The binder covers a surface of profilin-2, an actin-binding protein of flowering plants, where the helices from the two ends of the chain lie together beside a strand and nearby loops. Tryptophans, tyrosines and leucines share this patch with serines and other polar residues.

Target sequence: MSWQSYVDDHLMCEVEGNHLTHAAIFGQDGSVWAQSSAFPQLKPAEIAGINKDFEEAGHLAPTGLFLGGEKYMVVQGEAGAVIRGKKGPGGVTIKKTTQALVFGIYDEPMTGGQCNLVVERLGDYLIESGL

Starting binder, a nanobody: QVQLVETGGGLVQPGGSLRLSCTASGFTVDDYIMNWVRQAPGKGLEWLSRIFPGLDFTKYADSVKGRFTISRDNAKNTLYLQMNSLQPDDTAVYFCARQAPFPSRRGGVFDSWGQGTQVTVSS

Folding the sequences together gives this model.
Amino acid sequence: MSWQSYVDDHLMCEVEGNHLTHAAIFGQDGSVWAQSSAFPQLKPAEIAGINKDFEEAGHLAPTGLFLGGEKYMVVQGEAGAVIRGKKGPGGVTIKKTTQALVFGIYDEPMTGGQCNLVVERLGDYLIESGL
Amino acid sequence: QVQLVETGGGLVQPGGSLRLSCTASGFTVDDYIMNWVRQAPGKGLEWLSRIFPGLDFTKYADSVKGRFTISRDNAKNTLYLQMNSLQPDDTAVYFCARQAPFPSRRGGVFDSWGQGTQVTVSS
């Protein structure tokens, strides 16, 4: 998959000595454009919930964000643009572009800020490219 | 080593059609965001169309939307621009361009260009 190098080289890359645990680029319809080897298998309802939260900020906050059945507590995001979740010392950032969803899942020692940086810069690049 | 060679330009009457080809060597076209741009006489560069890696996503400038179609043939490592309903103001040198990979480079910055192929639309 030609998007695989974007995941491998630009999401799973080193950020201040640390790496994401998992990363992926999905179409907003739930199709997988590329993903890291152990990225969770997302259920259709999980994708639908994410898209709904991008449409209606706060949709996921009462129930949580689920990725492959794993629950994340929804934390400060950016309405219509970024969903962020926490699970113990780790978490997730989901960046929406015009056509895609960019996922980064991290654990310690990577910080949420480092995850946000790498996920959102790829998302912004895709938006600037018209994707 | 990276090369892009455009062909298929020529003289065509208004309302006519042409298909431009861009053959790449030194890289795989399906691994990069690829673009068509043109330069009319005495004018700057105008972006026309973009195709994304491994997917059927394409984008077009408003000036060519509905008339031009970007595509690629991965077996031939070749990018195409099908141009229909050509008008005199489509007269230009047409280039294919490879978009620089992110995040080590600015988005939308082209890092490789062909020499171009001339399209002249005239009665």
């Amino acid at each position: 998959m030609s998007w695989q190098s974007y995941v491998d080289d630009h999401l799973m890359c080193e950020v201040e000595g640390n790496h994401l645990t998992h990363a992926a680029i999905f179409g907003q319809d739930g199709s997988v454009w590329a993903q890291s080897s152990a990225f969770p298998q997302l259920k259709p309802a999980e994708i639908a919930g994410i898209n709904k939260d991008f449409e209606e900020a706060g949709h996921l906050a009462p129930t949580g964000l689920f990725l492959g059945g794993e629950k994340y507590m929804v934390v400060q995001g950016e309405a219509g643009a970024v969903i962020r979740g926490k699970k113990g010392p780790g978490g997730v950032t989901i960046k929406k572009t015009t056509q895609a969803l960019v996922f980064g899942i991290y654990d310690e020692p990577m910080t949420g800020g480092q995850c946000n940086l790498v996920v959102e810069r790829l998302g912004d690049y895709l938006i600037e490219s018209g994707l | 080593q990276v090369q892009l060679v455009e062909t298929g330009g020529g003289l065509v009457q208004p309302g006519g059609s042409l298909r431009l080809s861009c053959t790449a060597s030194g890289f795989t076209v399906d691994d990069y965001i690829m673009n068509w741009v043109r330069q009319a006489p005495g004018k700057g560069l105008e972006w026309l169309s973009r195709i994304f890696p491994g997917l059927d996503f394409t984008k077009y400038a408003d000036s060519v939307k509905g008339r031009f179609t970007i595509s690629r043939d991965n077996a031939k490592n070749t990018l195409y621009l099908q141009m229909n309903s050509l008008q005199p103001d489509d007269t230009a040198v047409y280039f294919c361009a490879r978009q620089a990979p992110f995040p080590s480079r600015r988005g939308g910055v082209f890092d490789s260009w062909g020499q171009g192929t001339q399209v002249t639309v005239s009665s």

All structures and binding outcomes described here come from computation, and none has been measured. Residues are numbered sequentially along each chain, not by an antibody scheme. Each variant is made from, and compared with, the best design so far, called the incumbent. The first incumbent is the starting nanobody, which has no reliably predicted position on the target.

## Variant 1: F52L/G54H

F52L/G54H, in the binder's CDR2 loop, is computed to be unfavorable. It trades an aromatic ring for a branched side chain and puts an imidazole where there was a flexible glycine. Neither design docks convincingly, so contacts cannot explain the result, and both mutations are dropped.

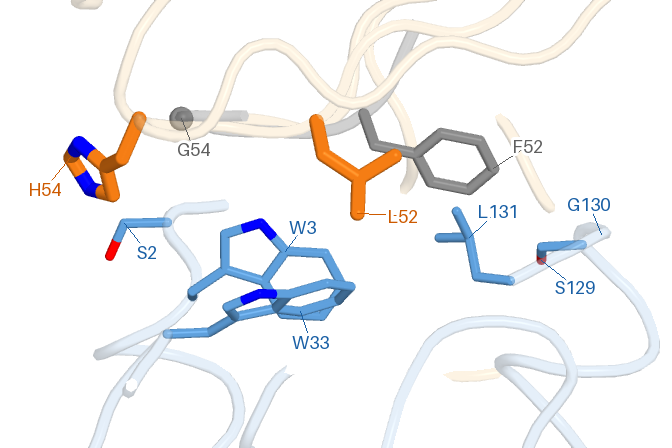
F52L/G54H is shown with old side chains in gray, new ones in orange, and target residues, including Trp3, Trp33 and Leu131, in blue. The close-ups each come from a single predicted structure, whose polar contacts are dashed; the text follows the consensus of the predictions, so the two can differ.

## Variant 2: Q99D/F102L

In CDR3, Q99D/F102L is predicted to be damaging. A neutral amide becomes a shorter, charged carboxylate, and a phenyl ring gives way to leucine. The placement remains uncertain, and the cost cannot be assigned to either mutation.

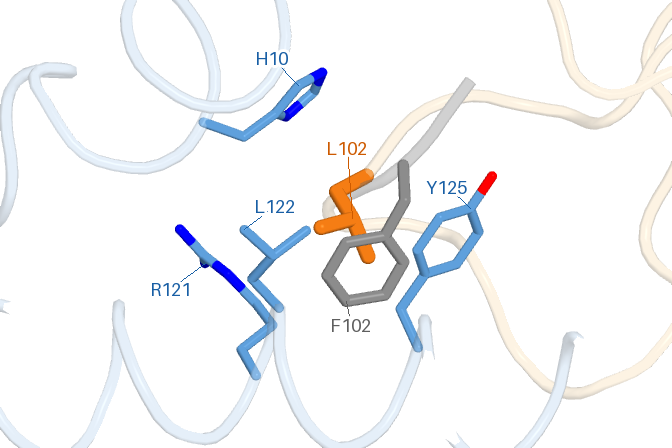
F102L is shown with target His10, Arg121, Leu122 and Tyr125.

## Variant 3: F52H/P53M

F52H/P53M is computed to be unfavorable against the starting design. Histidine makes the ring at binder position 52 more polar, while methionine removes proline's backbone restraint next door. There is no dependable model of the complex to show which matters.

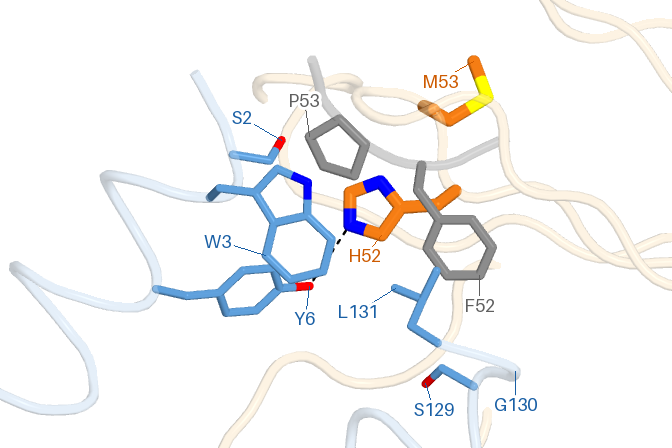
F52H/P53M appears with target Ser2, Trp3, Tyr6 and Ser129 to Leu131.

## Variant 4: A100R

The single mutation A100R is predicted to be damaging. It replaces a methyl group in CDR3 with a long, positively charged side chain, whose partners cannot be identified while the binding mode is unresolved.

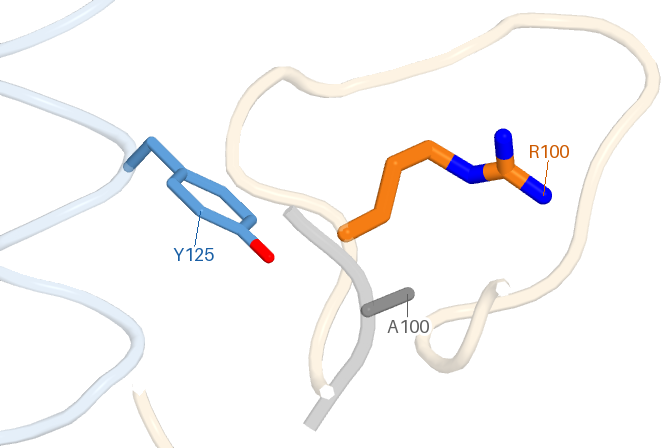
A100R is drawn with target Tyr125.

## Variant 5: P53L

For P53L, the computed effect is unfavorable. Leucine keeps this CDR2 position nonpolar but frees its backbone. The loop may benefit from proline's stiffness, though no trustworthy contacts support that inference.

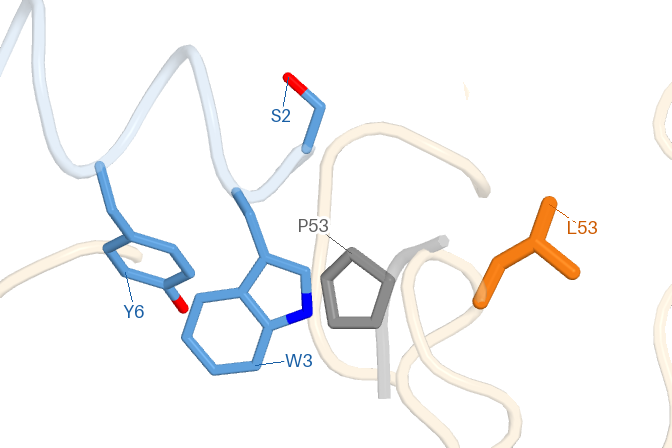
P53L is shown with target Ser2, Trp3 and Tyr6.

## Variant 6: R50Q/F102Y

The pair R50Q/F102Y is predicted to be damaging. CDR2 loses a positive charge and a CDR3 ring gains a hydroxyl. The binder still finds no clear position, and the two effects cannot be separated.

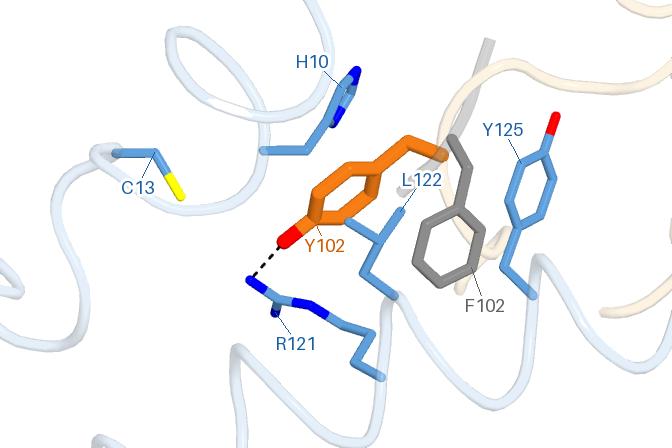
F102Y appears with target His10, Cys13, Arg121, Leu122 and Tyr125.

## Variant 7: F52M

F52M is computed to be unfavorable, so the starting design remains the incumbent. Methionine is hydrophobic but lacks phenylalanine's flat ring. Leucine and histidine also appear here in losing variants, which suggests a preference for phenylalanine, although none of these designs gives reliable contacts.

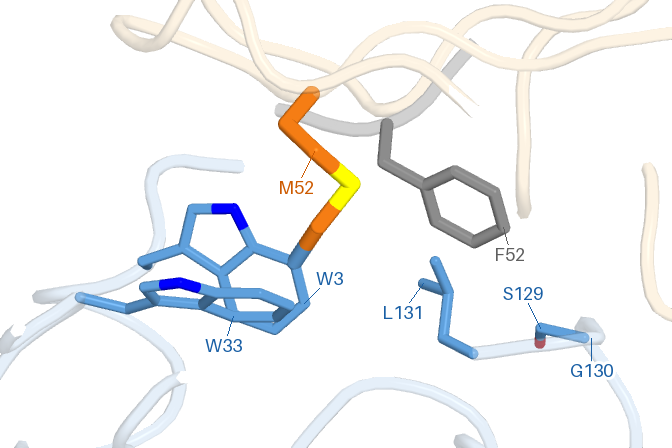
F52M is drawn with target Trp3, Trp33 and Ser129 to Leu131.

## Variant 8: L55P

L55P is predicted to be highly advantageous and becomes the incumbent. The nanobody now takes up a well-defined position on the target, yet its Pro55 makes no consistent contact there, so direct packing does not explain the gain. Proline restricts backbone rotation, and it plausibly holds CDR2 in a shape that presents the binder's Phe52 and Phe57 to the target's tryptophans and Leu131.

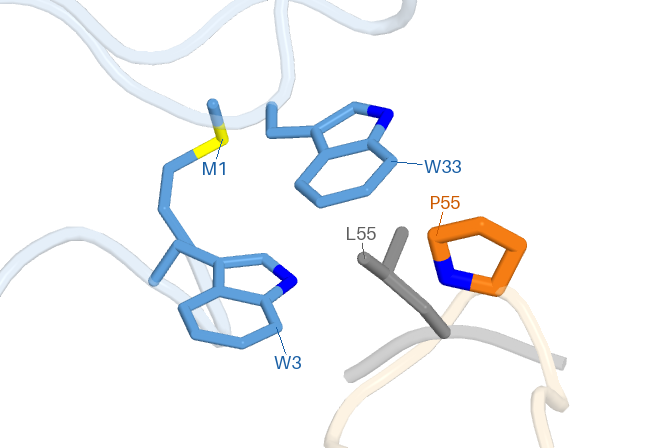
L55P is shown with target Met1, Trp3 and Trp33.

## Variant 9: F102L

Added to L55P, F102L is computed to be favorable and is carried forward. The binder's Phe102 lies against target His10, Arg121, Leu122 and Tyr125, whereas leucine retains only His10 and Tyr125. Touching more residues is therefore not always better, and the smaller side chain may fit more easily between the helices. The earlier loss with Q99D/F102L involves a second mutation and lacks Pro55, so the results need not conflict.

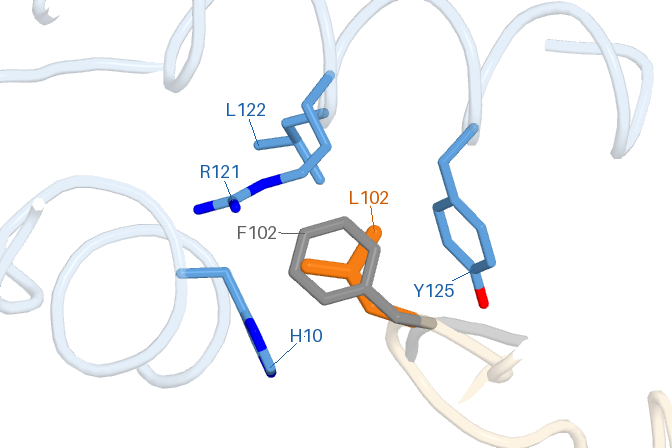
F102L appears with target His10, Arg121, Leu122 and Tyr125.

## Variant 10: F57I

F57I is predicted to be damaging. In the incumbent, Phe57 of CDR2 rests against the target's Trp33, Gln99 and Leu131, and isoleucine no longer reaches that glutamine. Nearby, binder Phe52 loses target Gly130, binder Pro55 loses the contact it now has with target Trp33, and the backbone hydrogen bond from binder Gly54 moves from target Trp3 to Ser2. The broad ring apparently helps seat the whole loop.

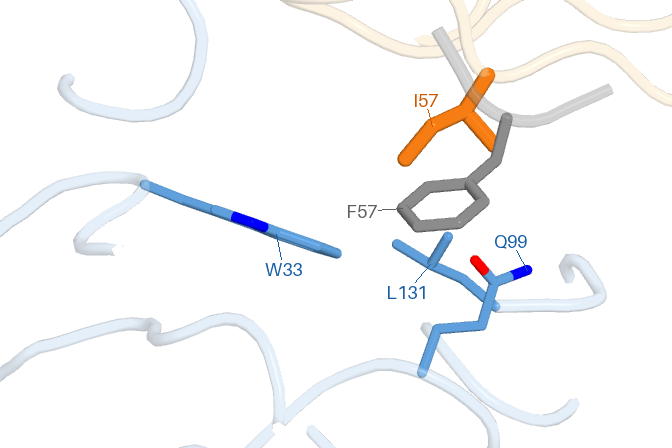
F57I is drawn with target Trp33, Gln99 and Leu131.

## Variant 11: V109Y

V109Y is predicted to be tolerated, with essentially no change, and the incumbent keeps valine. Val109 in CDR3 has no lasting contact with the target, and the larger tyrosine only grazes target Glu128. This position seems too peripheral to contribute much.

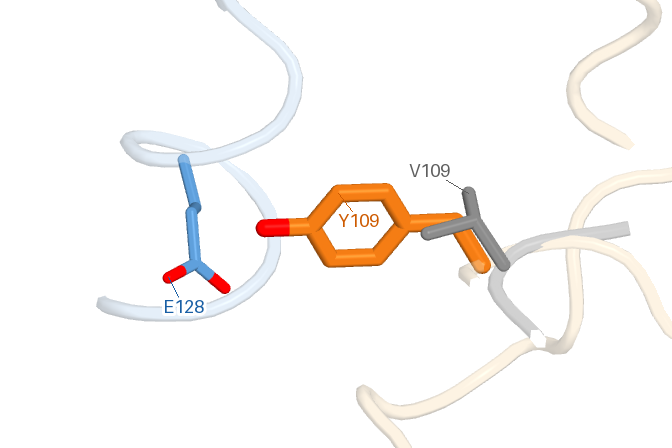
V109Y is shown with target Glu128.

## Variant 12: F52Y

F52Y is computed to be strongly unfavorable. The incumbent's Phe52 nestles among target Trp3, Ser129, Gly130 and Leu131, bridging the two ends of the target chain. With tyrosine, the binder can no longer be placed with confidence. The only addition is a hydroxyl, so the site probably lacks either room or a hydrogen-bond partner for it.

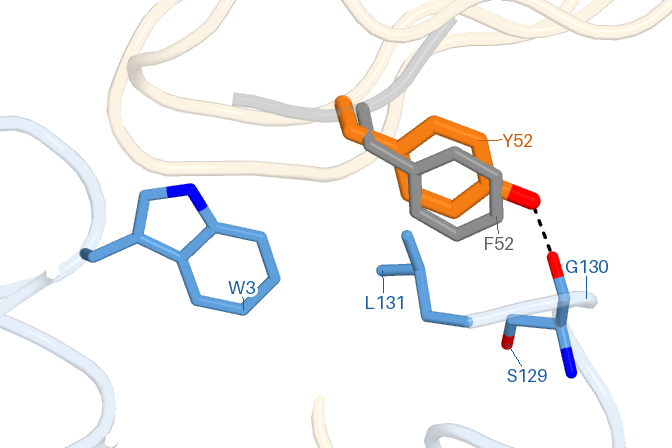
F52Y appears with target Trp3, Ser129, Gly130 and Leu131.

## Variant 13: A100R

On the L55P/F102L incumbent, A100R is predicted to be damaging and is set aside. Alanine and arginine both hydrogen-bond to target Tyr125 through the binder's backbone. The long side chain adds no contact, and the unchanged bond leaves the loss unexplained.

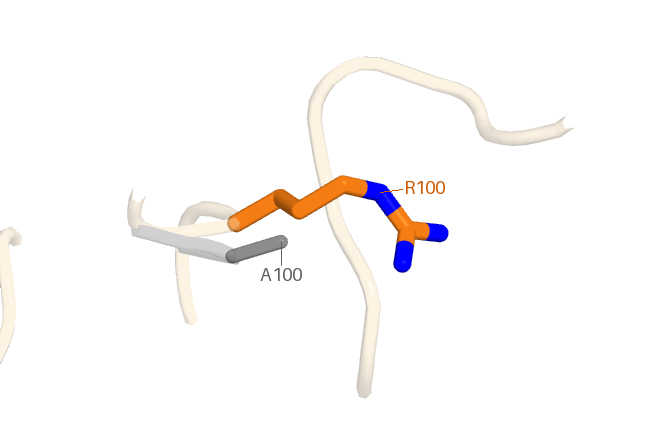
A100R is shown with no target residue near enough to draw.

## Variant 14: D31G/A100R

D31G/A100R is computed to be favorable, and both mutations enter the incumbent. Asp31 in CDR1 brushes target Met1, Ser2, Ser5 and Tyr6, and glycine stays lightly in touch with all but Met1. Binder Arg100 keeps the backbone bond to target Tyr125. Elsewhere, binder Asp30 loses its hydrogen bond to target Ser2, while target Tyr125 loses packing from binder Ile33 and a backbone bond from binder Pro101.

These losses do not account for the gain. Because A100R alone is unfavorable on the same background, D31G is the likely source, by itself or in concert with arginine. Removing aspartate may relieve crowding, or avoid the cost of stripping water from a charge beside the target's first helix.

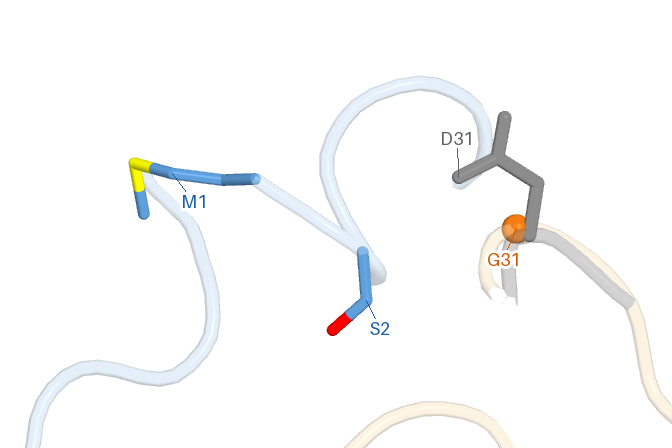
D31G is drawn with target Met1 and Ser2.

## Variant 15: G31L

G31L is predicted to be severely damaging. Like glycine, leucine only skims target Ser2, Ser5 and Tyr6, adding a light touch on Met1. Binder Leu102 gains packing against target Tyr125, but binder Gly54 loses its backbone bond to target Trp3. Bulk at position 31 may nudge the binder out of register, consistent with glycine also being preferred to aspartate.

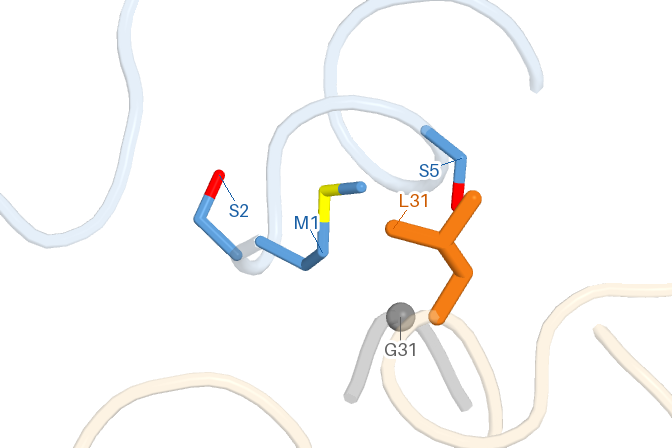
G31L is shown with target Met1, Ser2 and Ser5.

## Variant 16: G31I/F57M

The computed effect of G31I/F57M is strongly unfavorable. Binder Ile31 makes the same glancing contacts as glycine, while Met57 keeps target Trp33 and Leu131 but exchanges target Gln99 for Trp3. Binder Ile33 and Pro53 gain packing on target Tyr125 and Tyr6, respectively. However, binder Arg50 and Phe52 lose their respective packing on target Ser129 and Gly130, and the bond from binder Gly54 to target Trp3 disappears again. Either mutation could be responsible, since both positions are sensitive when changed alone.

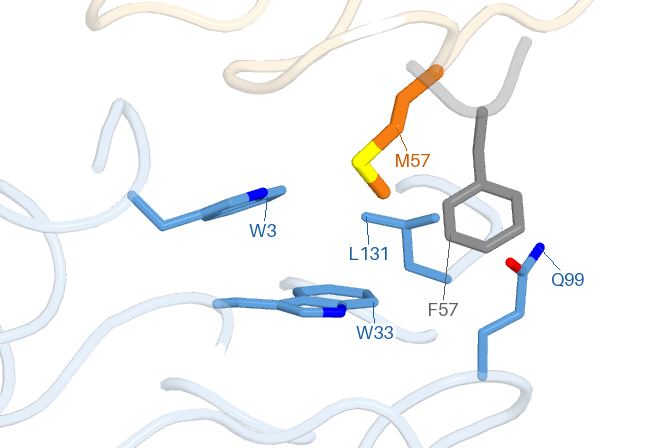
F57M appears with target Trp3, Trp33, Gln99 and Leu131.

## What the target asks of a binder

The best design overall is variant 14, which carries D31G/L55P/A100R/F102L and is computed to be far more favorable than the start.

Final sequence: QVQLVETGGGLVQPGGSLRLSCTASGFTVDGYIMNWVRQAPGKGLEWLSRIFPGPDFTKYADSVKGRFTISRDNAKNTLYLQMNSLQPDDTAVYFCARQRPLPSRRGGVFDSWGQGTQVTVSS

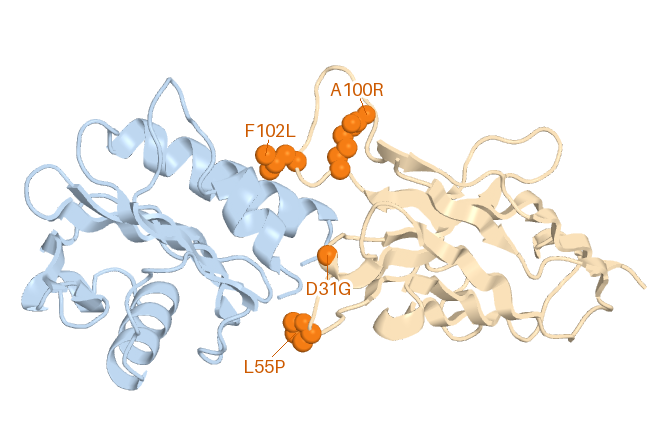
The final complex is shown with the target in pale blue, the binder in pale orange, and the side chains that differ from the start as orange spheres.

In this confidently modelled interface, CDR2 covers the target's tryptophans and chain ends. The predictions favor phenylalanine at binder position 52, against target Trp3 and Ser129 to Leu131, and at 57, against target Trp33, Gln99 and Leu131. Between them they favor Pro53, Gly54 and Pro55: the first two make backbone hydrogen bonds to target Trp3, and the last rests on target Trp33. On the flanks, binder Arg50 hydrogen-bonds to the backbone of target Ser129, and binder Lys59 lies against target Gly130.

CDR3 covers the helices. The binder's Gln99 hydrogen-bonds to target Tyr125 and Ser129, its Arg100 backbone and Pro103 also engage Tyr125, and its Pro101 meets target Tyr6 and His10. At binder position 102 the predictions prefer leucine to phenylalanine, and in the final model it sits against target His10, Arg121 and Leu122. In CDR1 they favor glycine at 31, near the backbone bond from binder Ile33 to target Tyr6.

The predictions argue against a hydroxyl on the binder's ring at 52, loss of the ring at 57, replacement of Pro53, bulk at 31, and arginine at 100 without Gly31. More broadly, they favor a well-seated CDR2 over extra contacts, since every variant seen to lose the bond between binder Gly54 and target Trp3 is computed to be unfavorable.